# Side-chain substitutions in a minibinder against a sunflower protein

The target is a reverse transcriptase zinc-binding domain-containing protein from Helianthus annuus, or possibly one domain of it.

Target sequence: MATPKLNLLIWRAFNEKLPTAKALRRRGVQIASEVCKVCGLSSESAKHVFVHCPFARLVWIQIWLWLKIPTRNHMESLKERMLDRRDWSRKKAKVIFAIYLSTTWNLWKNRNNKVFNSATTEVNKLLEEIKEETFDWISRRSKLQGVTWHEWRSFSVLDV

Starting binder, 90 residues: MSESDKEVLSSLMSRIKERLASSSSSSETKRDIIYDAEVIVFILRESSKGKISRSALRKFMSAVEEAIKRRNDEDKKRVFDIMDKLLKAV

In silico complex, binder last:
Amino acid sequence: MATPKLNLLIWRAFNEKLPTAKALRRRGVQIASEVCKVCGLSSESAKHVFVHCPFARLVWIQIWLWLKIPTRNHMESLKERMLDRRDWSRKKAKVIFAIYLSTTWNLWKNRNNKVFNSATTEVNKLLEEIKEETFDWISRRSKLQGVTWHEWRSFSVLDV
Amino acid sequence: MSESDKEVLSSLMSRIKERLASSSSSSETKRDIIYDAEVIVFILRESSKGKISRSALRKFMSAVEEAIKRRNDEDKKRVFDIMDKLLKAV
């Protein structure tokens, strides 16, 4: 499911190696502001972009609503989130991990699009992109062959 | 504003109410309240189509900050009253 590009992104996020505004300013790069351009409320760090930004938090809340998974406030790092297996079956854990990868990737792409193109992406549009991307991944590679888009979009698939 | 946005607003407001009502004053609890309040502000700023003024959002954040700082029933009730008004306005 994961490509080398996505694995590198996750490793860089875990190790604070992404070029966020806060990281660049800490290294003396001249930037006008380290405030997150997506939310406008706090400094942009990797932890903010993926976890603590109100935009990111809204995206994750909506992902968990879609997956019918209760939230856990004590999981405040991206690494803790990506490695959480709860009591899921191996099949379910793999599917959820792929969805979490797509979510993380799309949060970073949205941040880049906002920073470099001044583009606005609504949370619902980003969620649809995540659902479509993961449907494509799962349909090609998964034991979930035969799953329809309607079943995937409503997440009515893993208990059968 | 979408139904899913209203559902999230209601869920976050209930969670803030629950945490403010608890006896915990840990820094983790205070941070969770602030983070939920920031998501509420973000939703209302982006999705209320101007029905909620920036002044009302600042009053909400100030009330939340006072309630976690002072932990008295009057400040908590003010937060609850403001959240009720915000939810009704959308």

The site centres on a helical stretch of the target, where P54, F55, L58 and I61 form a hydrophobic patch beside the positively charged R57. From the binder's helix 2, Y35, V39, F42 and I43 pack against this stretch, and R45 hydrogen-bonds to the backbone of target C39 in a nearby loop. From helix 1, binder V8 rests on target L58 and I61, while binder S4 and R15 hydrogen-bond to target Q62 and T71, respectively.

All structures and outcomes here are computed; none comes from an experiment. Each candidate is made from, and compared with, the best design so far, called the parent.

## 1. Positions 4 and 39

Changing S to P at position 4 and V to A at position 39 is predicted to weaken binding greatly. The candidate cannot be placed reliably on the target. Proline lacks the hydroxyl that binder S4 offers target Q62 and can disturb a helix, while alanine has less surface than binder V39 to lay against target R57 and L58. Either could be responsible, and neither is kept.

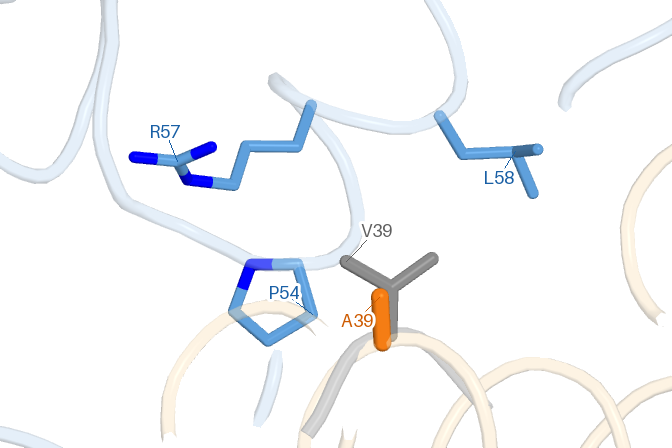
V to A at position 39, laid onto the parent's pose near target P54, R57 and L58, with the old side chain gray, the new one orange and target residues blue. Here and below, any dashes link polar atoms that lie close in one sampled model; the text follows the consensus of the predictions, so the two can differ.

## 2. Position 39

With V to S at position 39, the candidate is a much poorer predicted binder. A small polar group replaces the hydrophobic one that packs on target R57 and L58, and the binding arrangement becomes uncertain. This parent appears to rely on that packing, so valine stays for the next candidate.

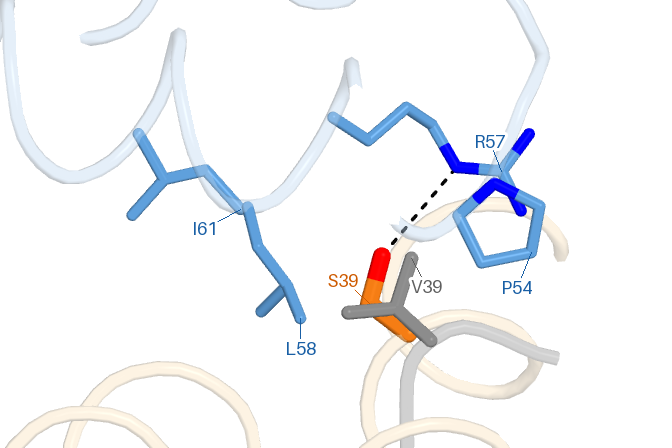
V to S at position 39, with target P54, R57, L58 and I61.

## 3. Positions 4 and 7

Together, S to F at position 4 and E to K at position 7 are predicted to weaken binding. Phenylalanine cannot replace the serine's hydrogen bond to target Q62, and lysine reverses the charge of a helix 1 residue that only grazes target L65. With no dependable model of the complex, the cause is unresolved. Both are dropped.

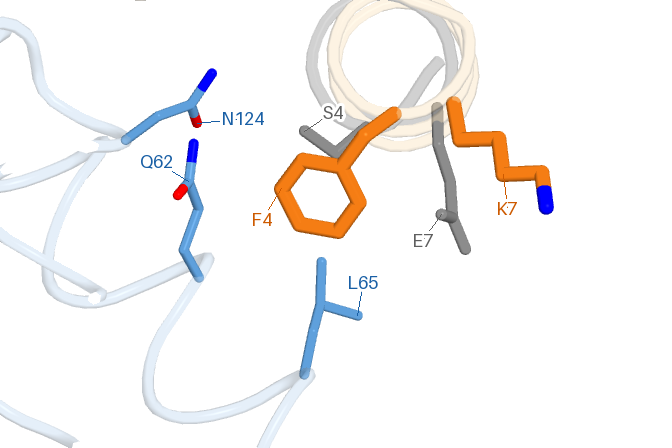
S to F at position 4 and E to K at position 7, with target Q62, L65 and N124.

## 4. Position 12

Substituting L to F at position 12 gives a better predicted binder. The leucine in helix 1 hardly reaches target I61, whereas the larger ring packs against it, probably covering more hydrophobic surface.

Other contacts rearrange. Binder Y35 gains a backbone hydrogen bond with target R57, and binder E38 now packs on target L41 and hydrogen-bonds to target S42. Binder S4 loses its bond to target Q62, and binder V8 its packing on target L58 and I61, so those contacts seem dispensable here. This candidate becomes the parent.

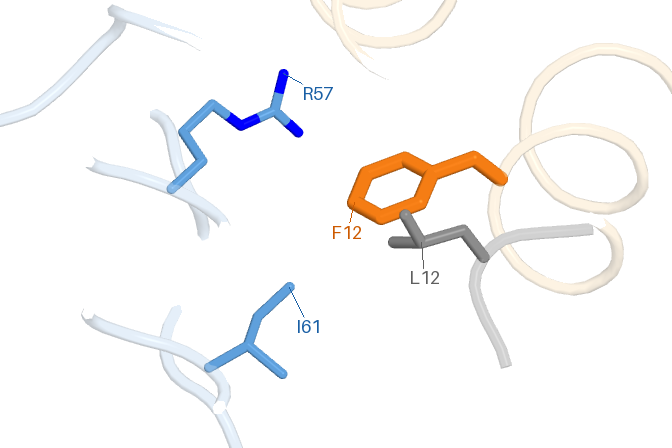
L to F at position 12, with target R57 and I61.

## 5. Position 38

Predicted binding weakens with E to Q at position 38. Both side chains, in helix 2, pack on target L41 and hydrogen-bond to target S42. Nearby, binder Y35 trades its backbone bond with target R57 for packing. That trade may matter, or the charged carboxylate may accept a hydrogen bond better than the neutral amide does. E38 is retained.

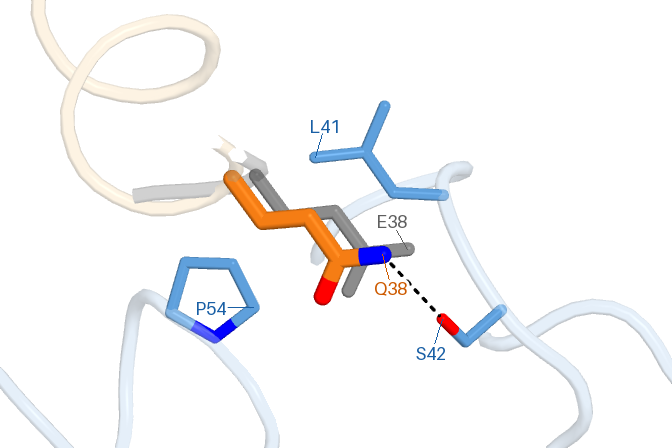
E to Q at position 38, with target L41, S42 and P54.

## 6. Positions 12 and 15

The combination of F to Y at position 12 and R to Q at position 15 is a far poorer predicted binder. Tyrosine only brushes target R57 and I61, losing the phenylalanine's packing on I61. Binder R15, which in this parent lies near the like-charged target R57, gives way to a glutamine with no lasting contact. Binder Y35 gains packing on target R57.

Removing a repulsion would ordinarily help, so a hydroxyl that fits poorly at the hydrophobic patch is a plausible cause, although the two effects cannot be separated. The parent stands.

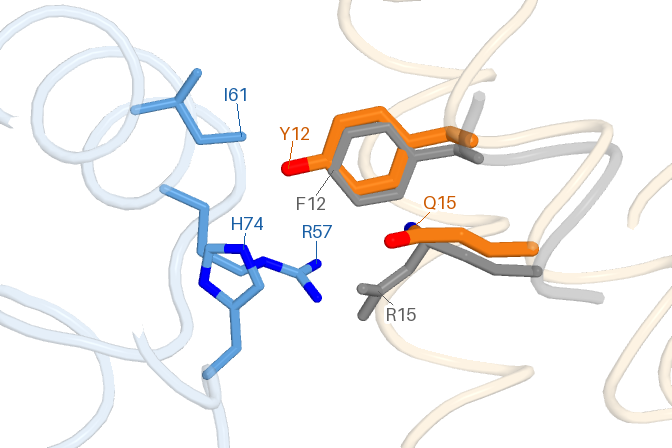
F to Y at position 12 and R to Q at position 15, with target R57, I61 and H74.

## 7. Positions 32 and 43

Changing D to R at position 32 and I to V at position 43 is predicted to strengthen binding. The short aspartate in helix 2 makes only glancing contact with target M75. Arginine reaches along that loop, packing on target H74 and forming a salt bridge with target E76. At binder position 43, valine packs on target L58 as isoleucine does.

The new charge pair is the likelier explanation, but neither substitution is tested alone. Both are carried forward.

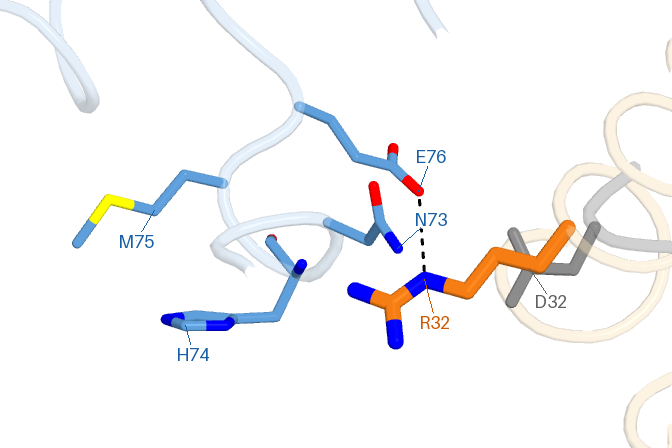
D to R at position 32, with target N73, H74, M75 and E76.

## 8. Positions 8 and 42

A large loss of predicted binding follows V to T at position 8 and F to M at position 42. No trustworthy placement emerges. In the parent, binder V8 just skims target L58, while binder F42 packs on target C39, P54, F55 and L58, spanning loop and helix. A narrow, flexible methionine may fill that space less well than a ring, though the polar threonine could also contribute. Neither is adopted.

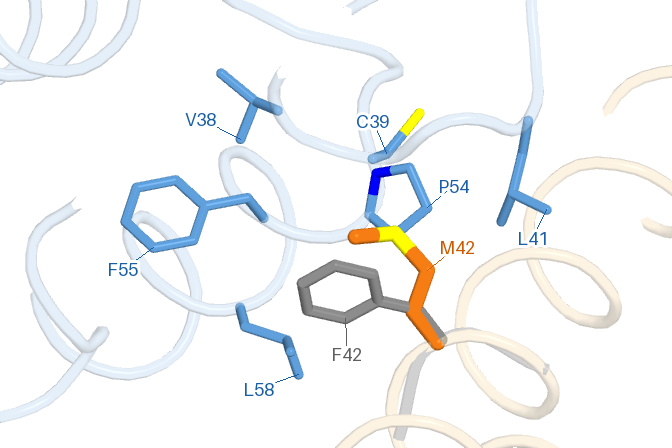
F to M at position 42, laid onto the parent's pose, with target V38, C39, L41, P54, F55 and L58.

## 9. Positions 39 and 47

With V to S at position 39 and S to Y at position 47, the candidate is a better predicted binder. Serine exchanges the valine's packing on target P54, R57 and L58 for a hydrogen bond to R57. Binder position 47, previously without a stable contact, now lightly touches target L58 and V123, and binder F12 extends its packing to target L58.

The same serine greatly weakens predicted binding in candidate 2, so its effect seems to depend on context. Here F12 and Y47, both absent then, may cover hydrophobic surface that valine leaves exposed. It is also possible that tyrosine supplies the gain and serine is merely tolerated. Both enter the parent.

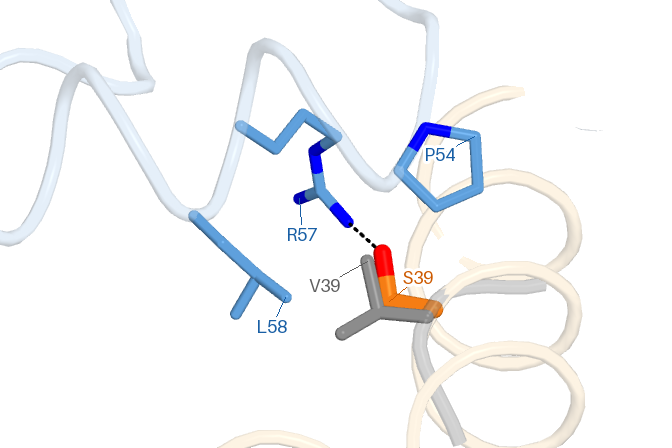
V to S at position 39, with target P54, R57 and L58.

## 10. Position 45

The substitution R to L at position 45 is predicted to weaken binding sharply. Arginine hydrogen-bonds from helix 2 to the backbone of target C39. Leucine is shorter, has no side-chain donor and makes no persistent contact. The bond probably anchors this edge of the interface, and R45 stays.

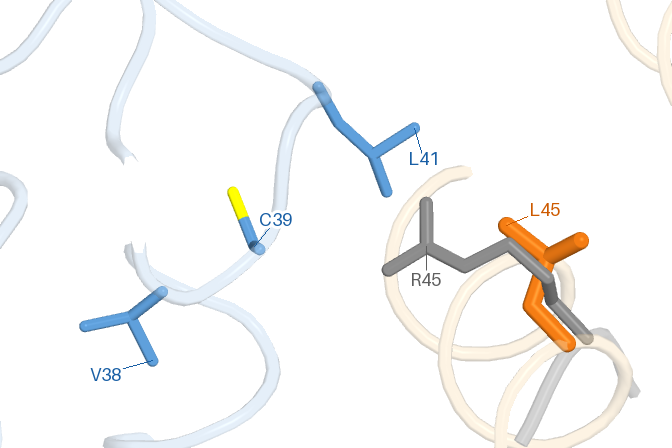
R to L at position 45, with target V38, C39 and L41.

## 11. Position 52

Predicted binding is essentially unchanged by I to V at position 52. This binder loop residue has no sustained contact with the target in either form. Binder Y35 picks up packing on target R57, to no evident benefit, and the parent is kept.

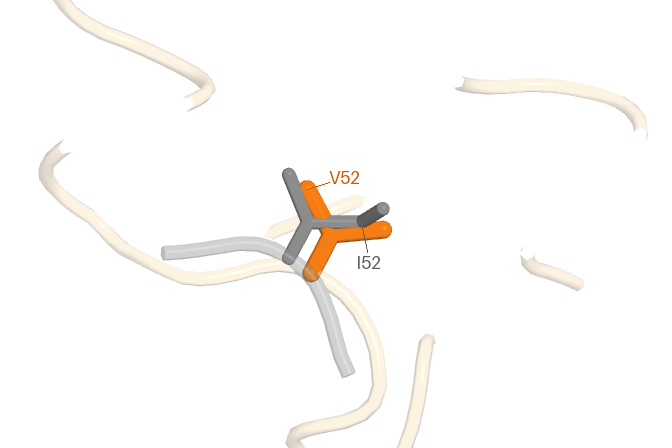
I to V at position 52, with no target residue near enough to draw.

## 12. Position 36

Changing D to K at position 36 produces a much poorer predicted binder. The aspartate in helix 2 forms a salt bridge with target R57, and with lysine the complex can no longer be modelled confidently. Turning attraction into repulsion beside a central target residue is the likely cause. D36 remains.

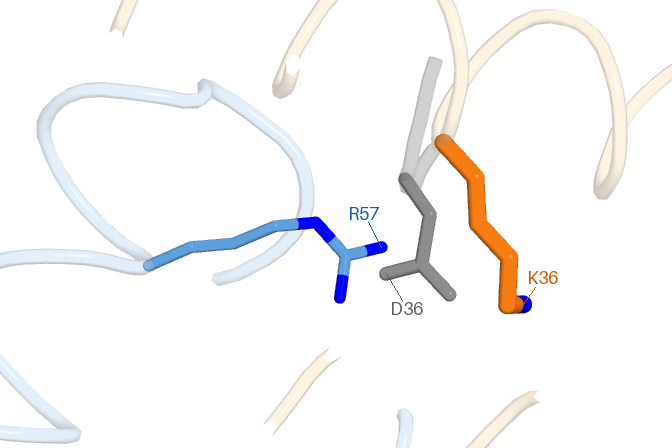
D to K at position 36, with target R57.

## 13. Position 27

S to E at position 27 is predicted to weaken binding substantially. Neither residue, in helix 2, holds a contact with the target, yet the binder shifts. Binder F12 loses target L58 and I61, and binder R15 moves away from target R57. Binder K59 and F60 instead pack on target L65 and L58, respectively.

Losing the F12 packing may account for the decline, but the contacts do not explain the shift itself. The substitution is discarded.

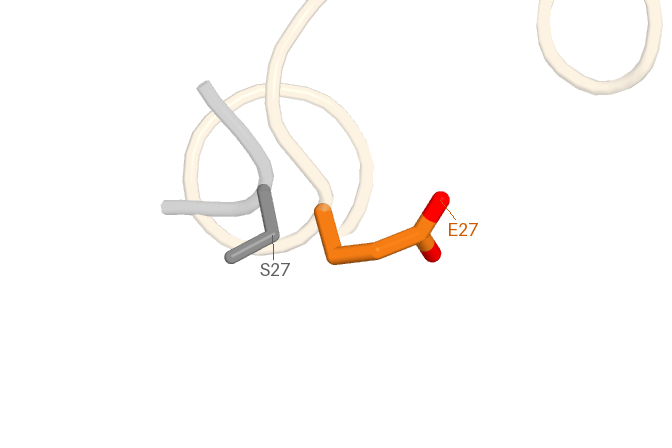
S to E at position 27, with no target residue close by.

## 14. Position 56

With A to L at position 56, predicted binding stays about level. Neither side chain engages the target from this spot in helix 3, so the extra hydrophobic bulk seems to find no partner. The parent is unchanged.

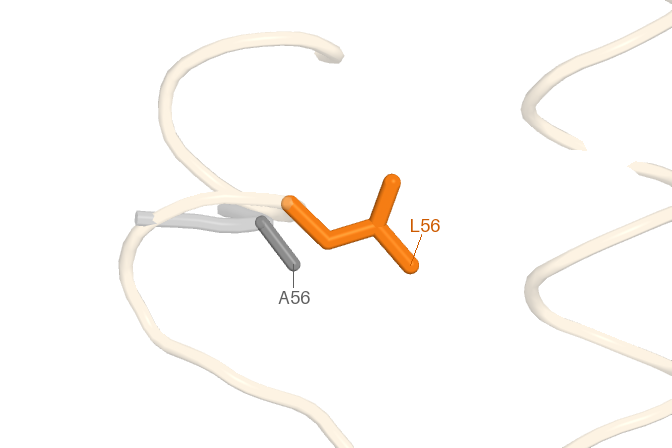
A to L at position 56, with no target residue in drawing range.

## 15. Positions 8 and 65

Pairing V to I at position 8 with E to R at position 65 makes little difference to predicted binding. Isoleucine, like valine, grazes target L58, and adds only a faint touch on target Q62. Binder position 65, in helix 3, has no regular contact with either charge. Neither substitution is carried forward.

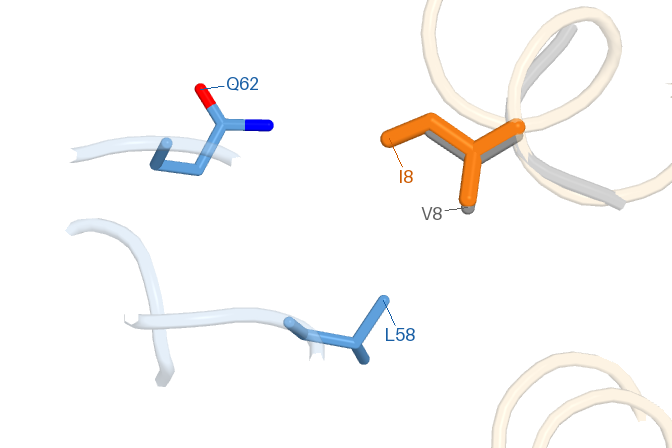
V to I at position 8, with target L58 and Q62.

## The final design and what the target favors

Candidate 9 is the best design overall, a far better predicted binder than the start, with a confidently modelled interface. It carries L to F at position 12, D to R at position 32, V to S at position 39, I to V at position 43 and S to Y at position 47.

Final sequence: MSESDKEVLSSFMSRIKERLASSSSSSETKRRIIYDAESIVFVLREYSKGKISRSALRKFMSAVEEAIKRRNDEDKKRVFDIMDKLLKAV

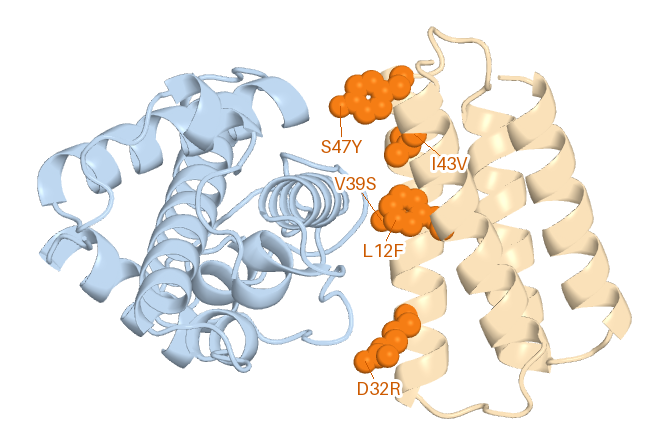
The final complex, with the target pale blue, the binder pale orange and side chains that differ from the start as orange spheres.

The predictions favor a hydrophobic centre led by aromatic rings. Binder F42 covers target C39, P54, F55 and L58, and binder F12 covers target L58 and I61. Binder V43 adds packing on target L58, binder V41 on target L41, and binder Y35 on target H52.

Around that centre, they favor matched charges and hydrogen bonds. Target R57 takes a salt bridge from binder D36, a hydrogen bond from binder S39 and a backbone bond with binder Y35. Target E76 pairs with binder R31 and R32. On the target's other loop, S42 suits glutamate at binder position 38, and the C39 backbone suits a long donor such as arginine at binder position 45.

The predictions argue against lysine at binder position 36, leucine at 45, glutamine at 38 and glutamate at 27. Replacing either F12 or F42 also looks risky, though each is replaced only alongside another substitution. Serine at binder position 39 is supported only in the setting that includes F12, R32, V43 and Y47, and the substitutions tried at binder positions 52, 56 and 65 bring no predicted gain.